Editing a helical minibinder against a single-stranded DNA-binding protein

The target is a single-stranded DNA-binding protein from Betaproteobacteria.

Target sequence: MIVIEVEDKPVTEKPWQRDGRSGISRSQTAYAATYDTETGKLKRYPVETRIRLGQDQAPYAPGVYILSPTSIYVGEFDALAVSPKLIGFEDFMAMVAPVIQQQKKAG

Starting binder sequence: SSEEERELEKEIEELLKKLQKLKKEYKAYRRELAKAAAEAAGGGGKKAAAYIEENREIRRQILRRMGETLRRLAAALAQLAAARRRRRQQQ

Backbone model:
């Protein structure tokens, strides 16, 4: 599971133009607690990244999130693909809490 | 064994409490950062800048601790699921 902090900064809008087409790319600056690929241990420092926003997607409020499992899907040609989606800590903890509470009913 | 399950459940509860504590530490960090930013804008100069730099390290430590706590939580949940499966198969 990966922790992601979304900064309290405005959404970055960057116009682009290619082959006569144009548009606006929307993103937010974030910092991700990622793992060292050689050691498998959490890196000492979070790594800056950009979280792409869909055309109609509301920006994430500043704060701390977890990378959602729904960020990973099976795309075309059965290839595993990533589209980062963030969930809040409160939503995550609410998903875990019932697992423990169901056990107490059995006791 | 059901003792193994109870130990894992206790560990999971402790890890969830640690996540709550880290969230509170994060909120406190955000409040201190906002104060330092206000002081820098108000002419608080060098003291505010030093605090902002020191807070980058506090932020990194909080995020790292959250990541480690989540890693342990994932492992404990997987171990609990495996222990429950073993107990069902024995009955």
């Amino acid at each position: 599971m990966i922790v992601i902090e979304v900064e309290d900064k405005p959404v970055t809008e960057k116009p682009w133009q290619r082959d006569g087409r144009s548009g606006i790319s929307r993103s937010q600056t974030a910092y991700a607690a990622t793992y060292d690929t050689e050691t498998g241990k959490l890196k000492r420092y979070p790594v800056e990244t950009r979280i792409r926003l869909g055309q109609d997607q509301a920006p994430y409020a500043p704060g701390v999130y977890i990378l959602s499992p729904t960020s990973i899907y099976v795309g075309e040609f059965d290839a595993l693909a990533v589209s980062p989606k963030l969930i809040g800590f409160e939503d995550f903890m609410a998903m875990v809490a019932p697992v423990i509470q169901q056990q107490k009913k059995a006791g | 064994s059901s003792e193994e399950e109870r130990e894992l459940e206790k560990e999971i509860e402790e890890l969830l409490k640690k996540l709550q504590k880290l969230k509170k530490e994060y909120k406190a960090y955000r409040r201190e950062l906002a104060k330092a930013a206000a002081e820098a804008a108000g002419g608080g100069g060098k003291k505010a800048a030093a605090y902002i730099e020191e807070n980058r390290e506090i932020r990194r430590q909080i995020l790292r601790r959250m990541g480690e706590t989540l890693r342990r939580l994932a492992a404990a949940l997987a171990q609990l699921a495996a222990a429950r499966r073993r107990r069902r198969q024995q009955q």

All structures here were modelled, and every effect on binding is a computed estimate that has not been tested by experiment.

The first design changed Lys23 to Leu in the binder's first helix, where the lysine had formed a salt bridge with the target's Glu90. Predicted affinity increased greatly, and this design became the reference, the best so far and the basis for further edits. Leu23 lay against the target's Phe89 and Glu90, while the binder's Lys27 took over the salt bridge. The leucine probably added hydrophobic contact without leaving Glu90 unpaired, outweighing the loss of a more distant salt bridge from the binder's Glu13 to the target's Lys104.

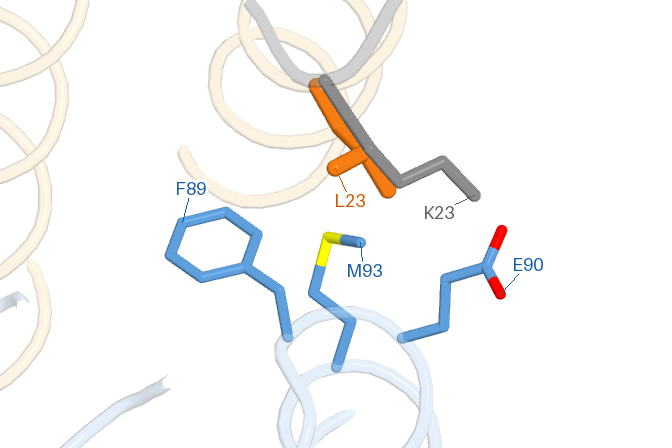
Lys23 to Leu near Phe89, Glu90 and Met93, with the old side chain in gray, the new one in orange and target residues in blue. Each close-up shows one of several predicted models, with close polar atoms joined by dashes; the discussion ignores those that don't recur across predictions.

The second design combined Tyr26 to Trp with Ala74 to Glu. Tyr26 had hydrogen-bonded to the target's Glu5 and rested on Gly63 and Val64, while Ala74, in the binder's second helix, had only grazed the target's Met1. The modelled interaction got stronger, and both edits entered the reference. Trp26 covered the same residues without the hydrogen bond, and Glu74 reached Met1 and hydrogen-bonded to its backbone. Either the larger ring or the new polar contact could have helped.

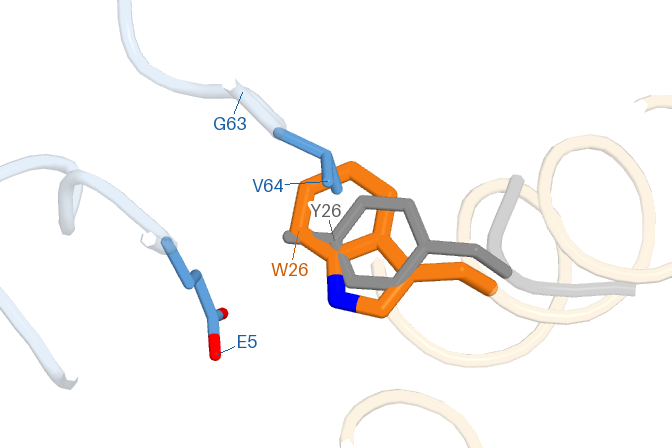
Tyr26 to Trp beside the target's Glu5, Gly63 and Val64.

Next came Arg64 to His. The arginine had met a target loop, touching Arg44 and hydrogen-bonding to the backbone of Lys43. Predicted affinity stayed about the same, so the reference was kept. His64 preserved those contacts, touched the target's Leu42 and bonded to the Arg44 backbone as well. Both side chains can donate hydrogen bonds, which may have made them interchangeable against a backbone.

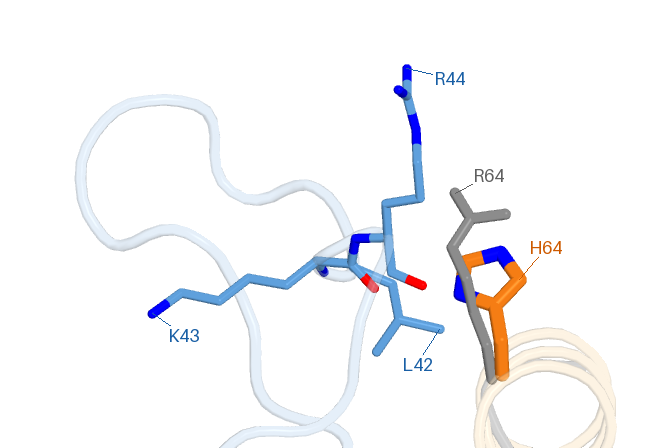
Arg64 to His at the target's Leu42, Lys43 and Arg44.

The fourth design changed Leu63 to Ala, at a second-helix position that had pressed against the target's Val3, Glu5 and Pro46. By the model, it was far less likely to bind, and it was discarded. The binder could no longer be placed on the target with confidence, so there were no reliable new contacts to read. Alanine's methyl group probably fell short of a surface that leucine had filled, removing an anchor for the whole binder.

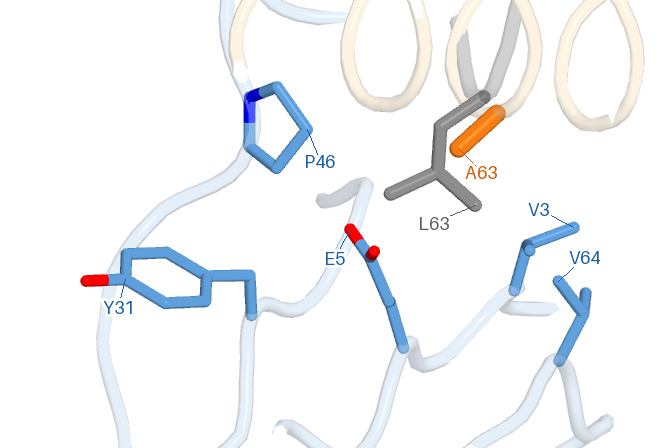
Leu63 to Ala, with the target's Val3, Glu5, Tyr31, Pro46 and Val64.

The fifth design paired Arg30 to His with Met66 to Ile. Arg30 had lain along the target's Pro62 and hydrogen-bonded to its backbone, and Met66 had sat among the target's Val3, Val64 and Phe89. The modelled interaction was essentially unchanged, and neither edit was kept. His30 only brushed Pro62, and Ile66 held Val3 and Phe89 but lost Val64. New contacts elsewhere, including a salt bridge from the binder's Arg60 to the target's Glu5, may have offset the losses.

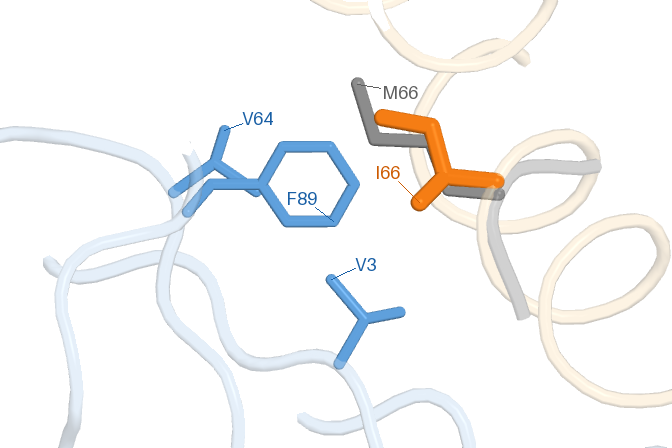
Met66 to Ile among the target's Val3, Val64 and Phe89.

Met66 to Leu was then tried alone, again replacing the side chain that spanned the target's Val3, Val64 and Phe89. This edit was predicted to destabilize the complex and was dropped. Leu66 retained Val3 and Phe89 but not Val64. A branched side chain may have fitted less well than flexible methionine, although isoleucine had lost the same contact in a design that paid no penalty, so that loss was not a full explanation.

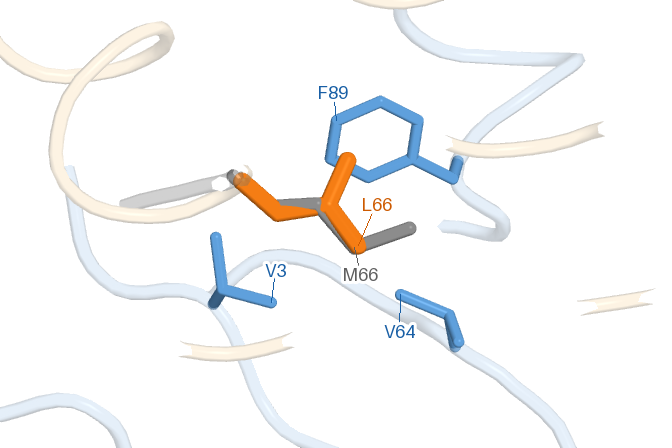
Met66 to Leu, with the target's Val3, Val64 and Phe89.

The seventh design made the edits Arg30 to Ile and Arg84 to Glu. Each arginine had hydrogen-bonded to the target's backbone, Arg30 at Pro62 and Arg84 at Val99 in a helix. Predicted affinity fell sharply, and the reference stood. Ile30 made only faint contact with the target's Glu5, and Glu84 had no lasting partner. Neither new side chain could donate a hydrogen bond to a backbone carbonyl. Since His30 had also lost its bond in a tolerated design, suspicion fell more on position 84, but neither edit was tested alone.

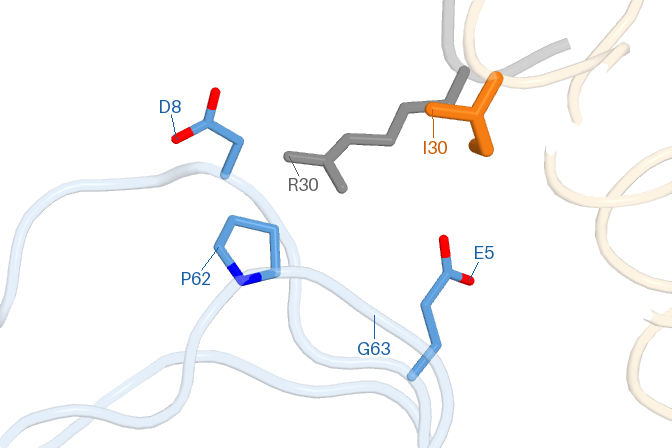
Arg30 to Ile near the target's Glu5, Asp8, Pro62 and Gly63.

The eighth design brought together Ala28 to Arg, Glu54 to Tyr, Arg64 to His and Arg71 to Ala. Ala28 and Glu54 had made no consistent contact with the target, Arg64 had engaged its Lys43 and Arg44, and Arg71 had leaned on its Tyr35. By the model, the result was more likely to bind, and all four edits were carried forward. Arg28 and Tyr54 stayed off the interface, His64 kept the loop contacts and added Leu42, and Ala71 hardly reached Tyr35. These contacts did not explain the gain. His64 alone had made no difference, pointing to the other edits or to the combination.

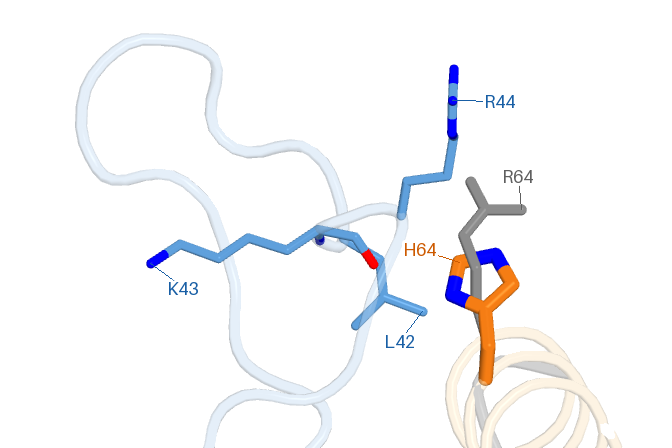
Arg64 to His, one of the four edits, against the target's Leu42, Lys43 and Arg44.

Ala37 to Leu altered a first-helix position that had been clear of the target. Predicted affinity held level, and the edit was left behind. Leu37 found no partner either, so its extra hydrophobic surface presumably had nothing on the target to cover.

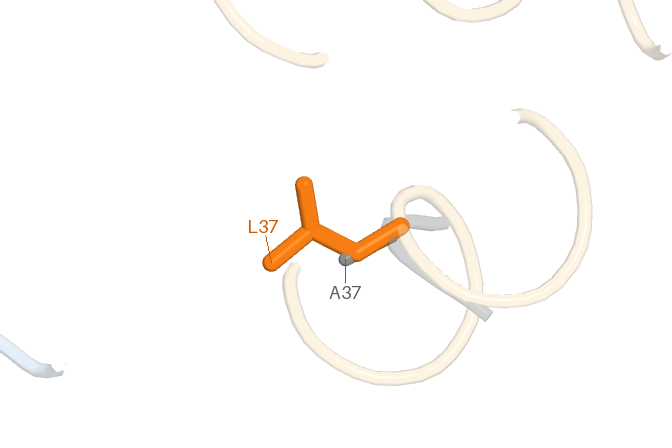
Ala37 to Leu, with no target residue close enough to be drawn.

The tenth design restored an original residue with Trp26 to Tyr. In this reference, the tryptophan had hydrogen-bonded to the target's Glu5 and covered Gly63 and Val64. The modelled interaction was about as strong as before, and Trp26 stayed. Tyr26 kept the hydrogen bond and the Val64 contact, though not Gly63. Either ring seemed to serve, which hinted that the second design had owed more to Glu74.

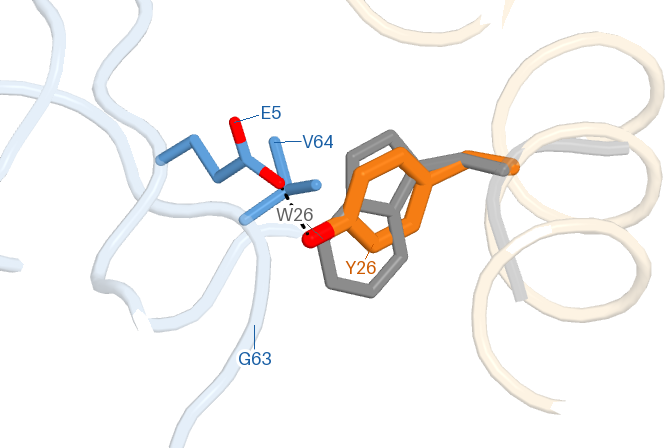
Trp26 to Tyr next to the target's Glu5, Gly63 and Val64.

Ala71 to Ile enlarged a side chain that had been just within reach of the target's Tyr35. The design was no more or less likely to bind, by the model, and was not adopted. Ile71 settled against the target's Tyr35 and Leu42, but the binder's Glu68 lost Leu42 and its Met66 lost Phe89. The new contacts may simply have replaced old ones.

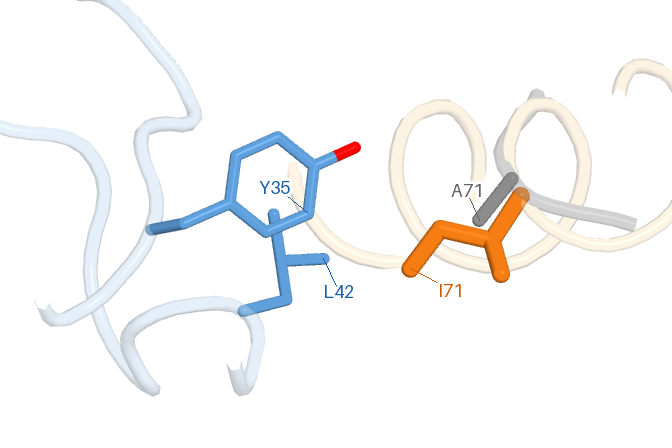
Ala71 to Ile beside the target's Tyr35 and Leu42.

The twelfth design changed Met66 to Val, where the methionine had been touching the target's Val64 and Phe89. The modelled interaction became much weaker, so Met66 was retained. Val66 met Val3 and Phe89 but missed Val64, and the binder's Leu63 lost its contacts with the target's Val3 and Tyr31. Valine, the smallest residue tried here, probably underfilled the site and disturbed the neighbouring anchor.

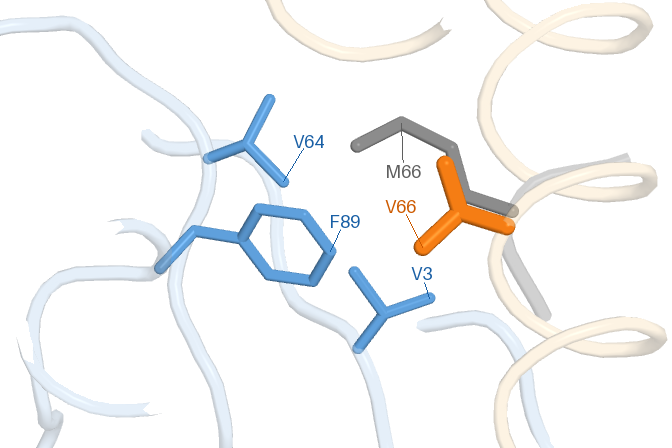
Met66 to Val, with the target's Val3, Val64 and Phe89.

Leu70 to Val made an edit one helical turn further along, where leucine had contacted the target's Val3, Ile66, Phe89 and Phe92. It was predicted to stabilize the complex, and this design became the reference. Val70 exchanged Phe92 for Met1 and kept the rest. The binder's Leu16 also gained contact with the target's Ala97, and its Leu73 with Val96. The smaller side chain may have let both binder helices settle closer to the target's helix.

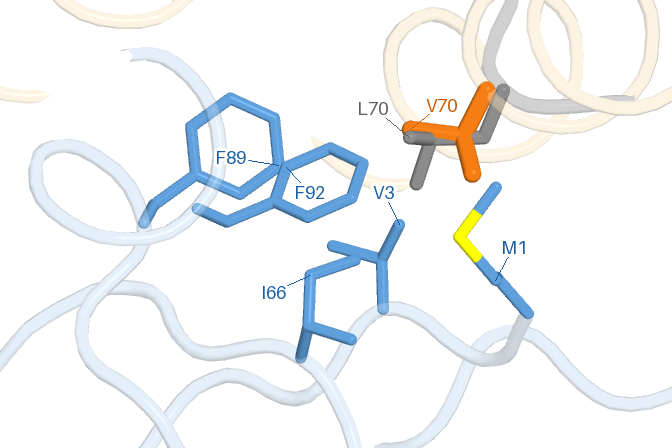
Leu70 to Val among the target's Met1, Val3, Ile66, Phe89 and Phe92.

Trp26 to Tyr was revisited on this reference, in which tryptophan still bonded to the target's Glu5 and lay over Gly63 and Val64. Predicted affinity did not appreciably change, and tryptophan remained. Tyr26 reproduced all of those contacts, supporting the idea that either aromatic ring, each bearing a hydrogen-bond donor, suited the site.

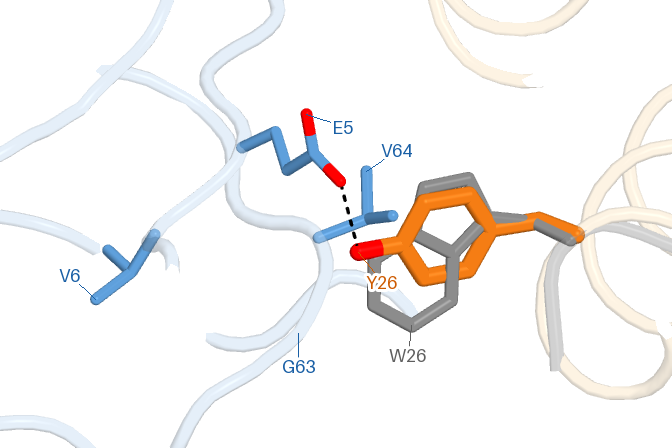
Trp26 to Tyr, with the target's Glu5, Val6, Gly63 and Val64.

The fifteenth design changed Tyr51 to Lys, at a second-helix position that had not engaged the target. The edit was predicted neither to stabilize nor to destabilize the complex, and it was set aside. Lys51 also remained out of contact, probably too far away for its charge to matter.

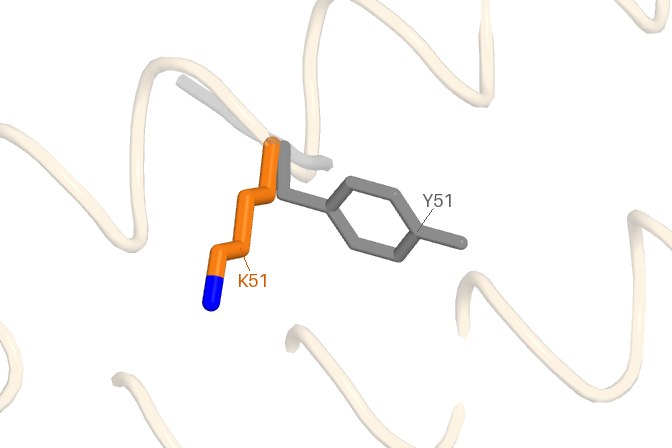
Tyr51 to Lys, with no target residue near enough to be shown.

Ala71 to Val was then combined with Glu74 to Ile. Ala71 had skimmed the target's Tyr35, and Glu74 had lain against the target's Met1 and hydrogen-bonded to its backbone. Predicted affinity decreased, and both edits were dropped. Val71 made fuller contact with Tyr35, while Ile74 still touched Met1 but could not form the hydrogen bond. As isoleucine had been tolerated at position 71, the lost bond was the likelier cause, though it was not isolated.

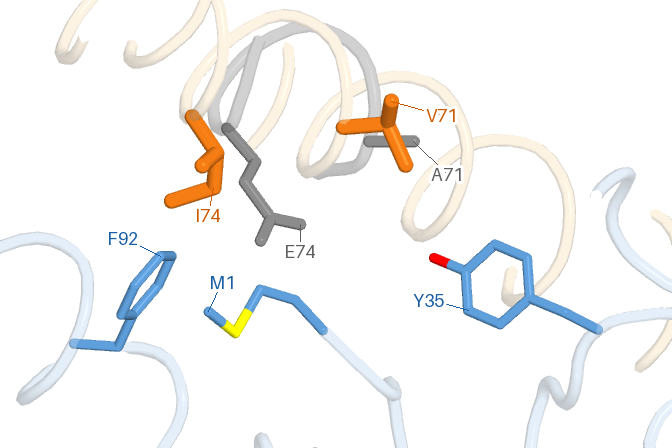
Glu74 to Ile and Ala71 to Val near the target's Met1, Tyr35 and Phe92.

Glu68 to Tyr replaced a side chain that had rested on the target's Leu42. By the model, the likelihood of binding was much the same, so the reference was unchanged. Tyr68 scarcely met Leu42, and the binder's Trp26 lost its hydrogen bond to the target's Glu5. Neither contact appeared to be decisive.

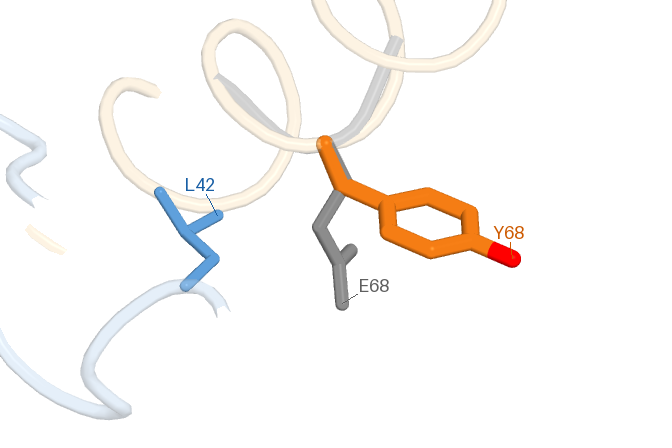
Glu68 to Tyr beside the target's Leu42.

The eighteenth design joined Lys27 to Arg with Arg30 to His. Lys27 had formed a salt bridge with the target's Glu90, and Arg30 had formed one with Asp8 while touching Pro62. The modelled interaction got neither stronger nor weaker, and the edits were not kept. Arg27 maintained the Glu90 bridge, as expected of another positive side chain, whereas His30 made only glancing contact with Asp8 and Pro62. As in the fifth design, a firm contact at position 30 seemed dispensable.

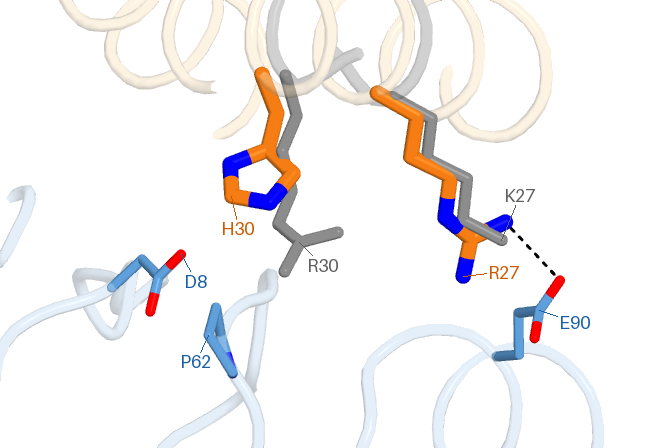
Arg30 to His and Lys27 to Arg, with the target's Asp8, Pro62 and Glu90.

The nineteenth design coupled Leu16 to Ile with Arg60 to Phe. Leu16 had fitted against Met93, Val96 and Ala97 on the target's helix, and Arg60 had touched the target's Tyr31. This pair was predicted to destabilize the complex and was rejected. Ile16 kept only Val96, while Phe60 held Tyr31 and added Pro46. Isoleucine branches nearer the backbone than leucine and may have fitted the helix less well, but removing a positive charge near the target's Glu5 and Glu7 could also have contributed.

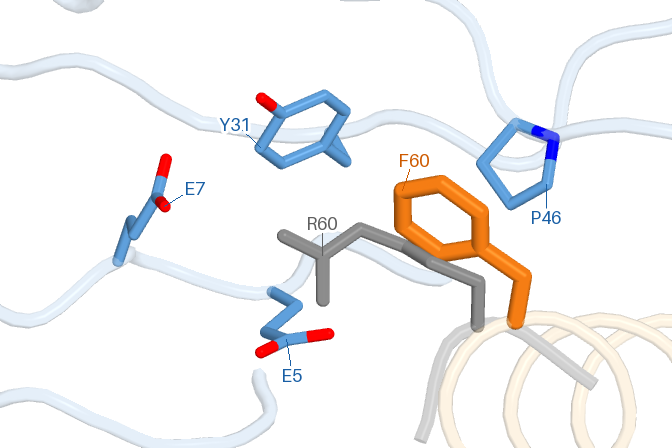
Arg60 to Phe near the target's Glu5, Glu7, Tyr31 and Pro46.

The best design overall was the thirteenth. It carried Lys23 to Leu, Tyr26 to Trp, Ala28 to Arg, Glu54 to Tyr, Arg64 to His, Leu70 to Val, Arg71 to Ala and Ala74 to Glu. Its predicted affinity was far higher than that of the starting binder, and its interface was modelled with confidence.

Final binder sequence: SSEEERELEKEIEELLKKLQKLLKEWKRYRRELAKAAAEAAGGGGKKAAAYIEYNREIRRQILHRMGETVARLEAALAQLAAARRRRRQQQ

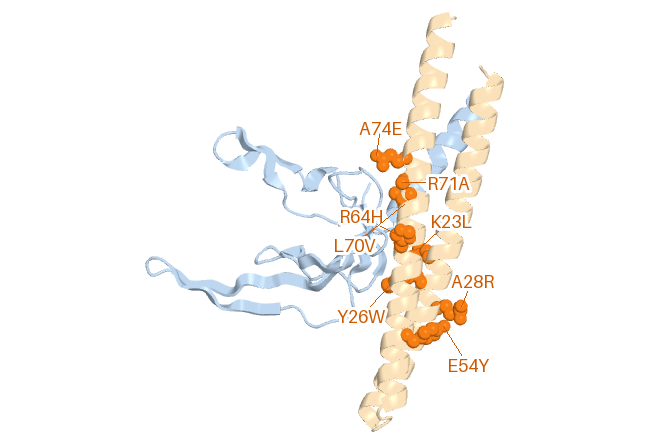
The whole final complex, with the target in pale blue, the binder in pale orange and the side chains that differ from the start as orange spheres.

For this target, the predictions favored a closely fitted hydrophobic core over its Val3, Val64, Ile66 and Phe89. On the binder, that meant leucine at 23 and 63, methionine at 66 and the smaller valine at 70, with tryptophan or tyrosine at 26. The binder's Leu16, Leu73 and Leu77 extended this surface along the target's helix around Val96.

Around the core, the predictions favored lysine or arginine at binder position 27 facing the target's Glu90, and histidine or arginine at 64 facing the Lys43 backbone. On evidence from paired edits only, they also favored Glu74 and Arg84, which bonded to the target's backbone at Met1 and Val99. The edits to avoid were alanine at 63, valine or leucine at 66, and the pairs Ile30 with Glu84, Val71 with Ile74, and Ile16 with Phe60. Adding bulk alone at 37, 68 or 71 brought no predicted benefit.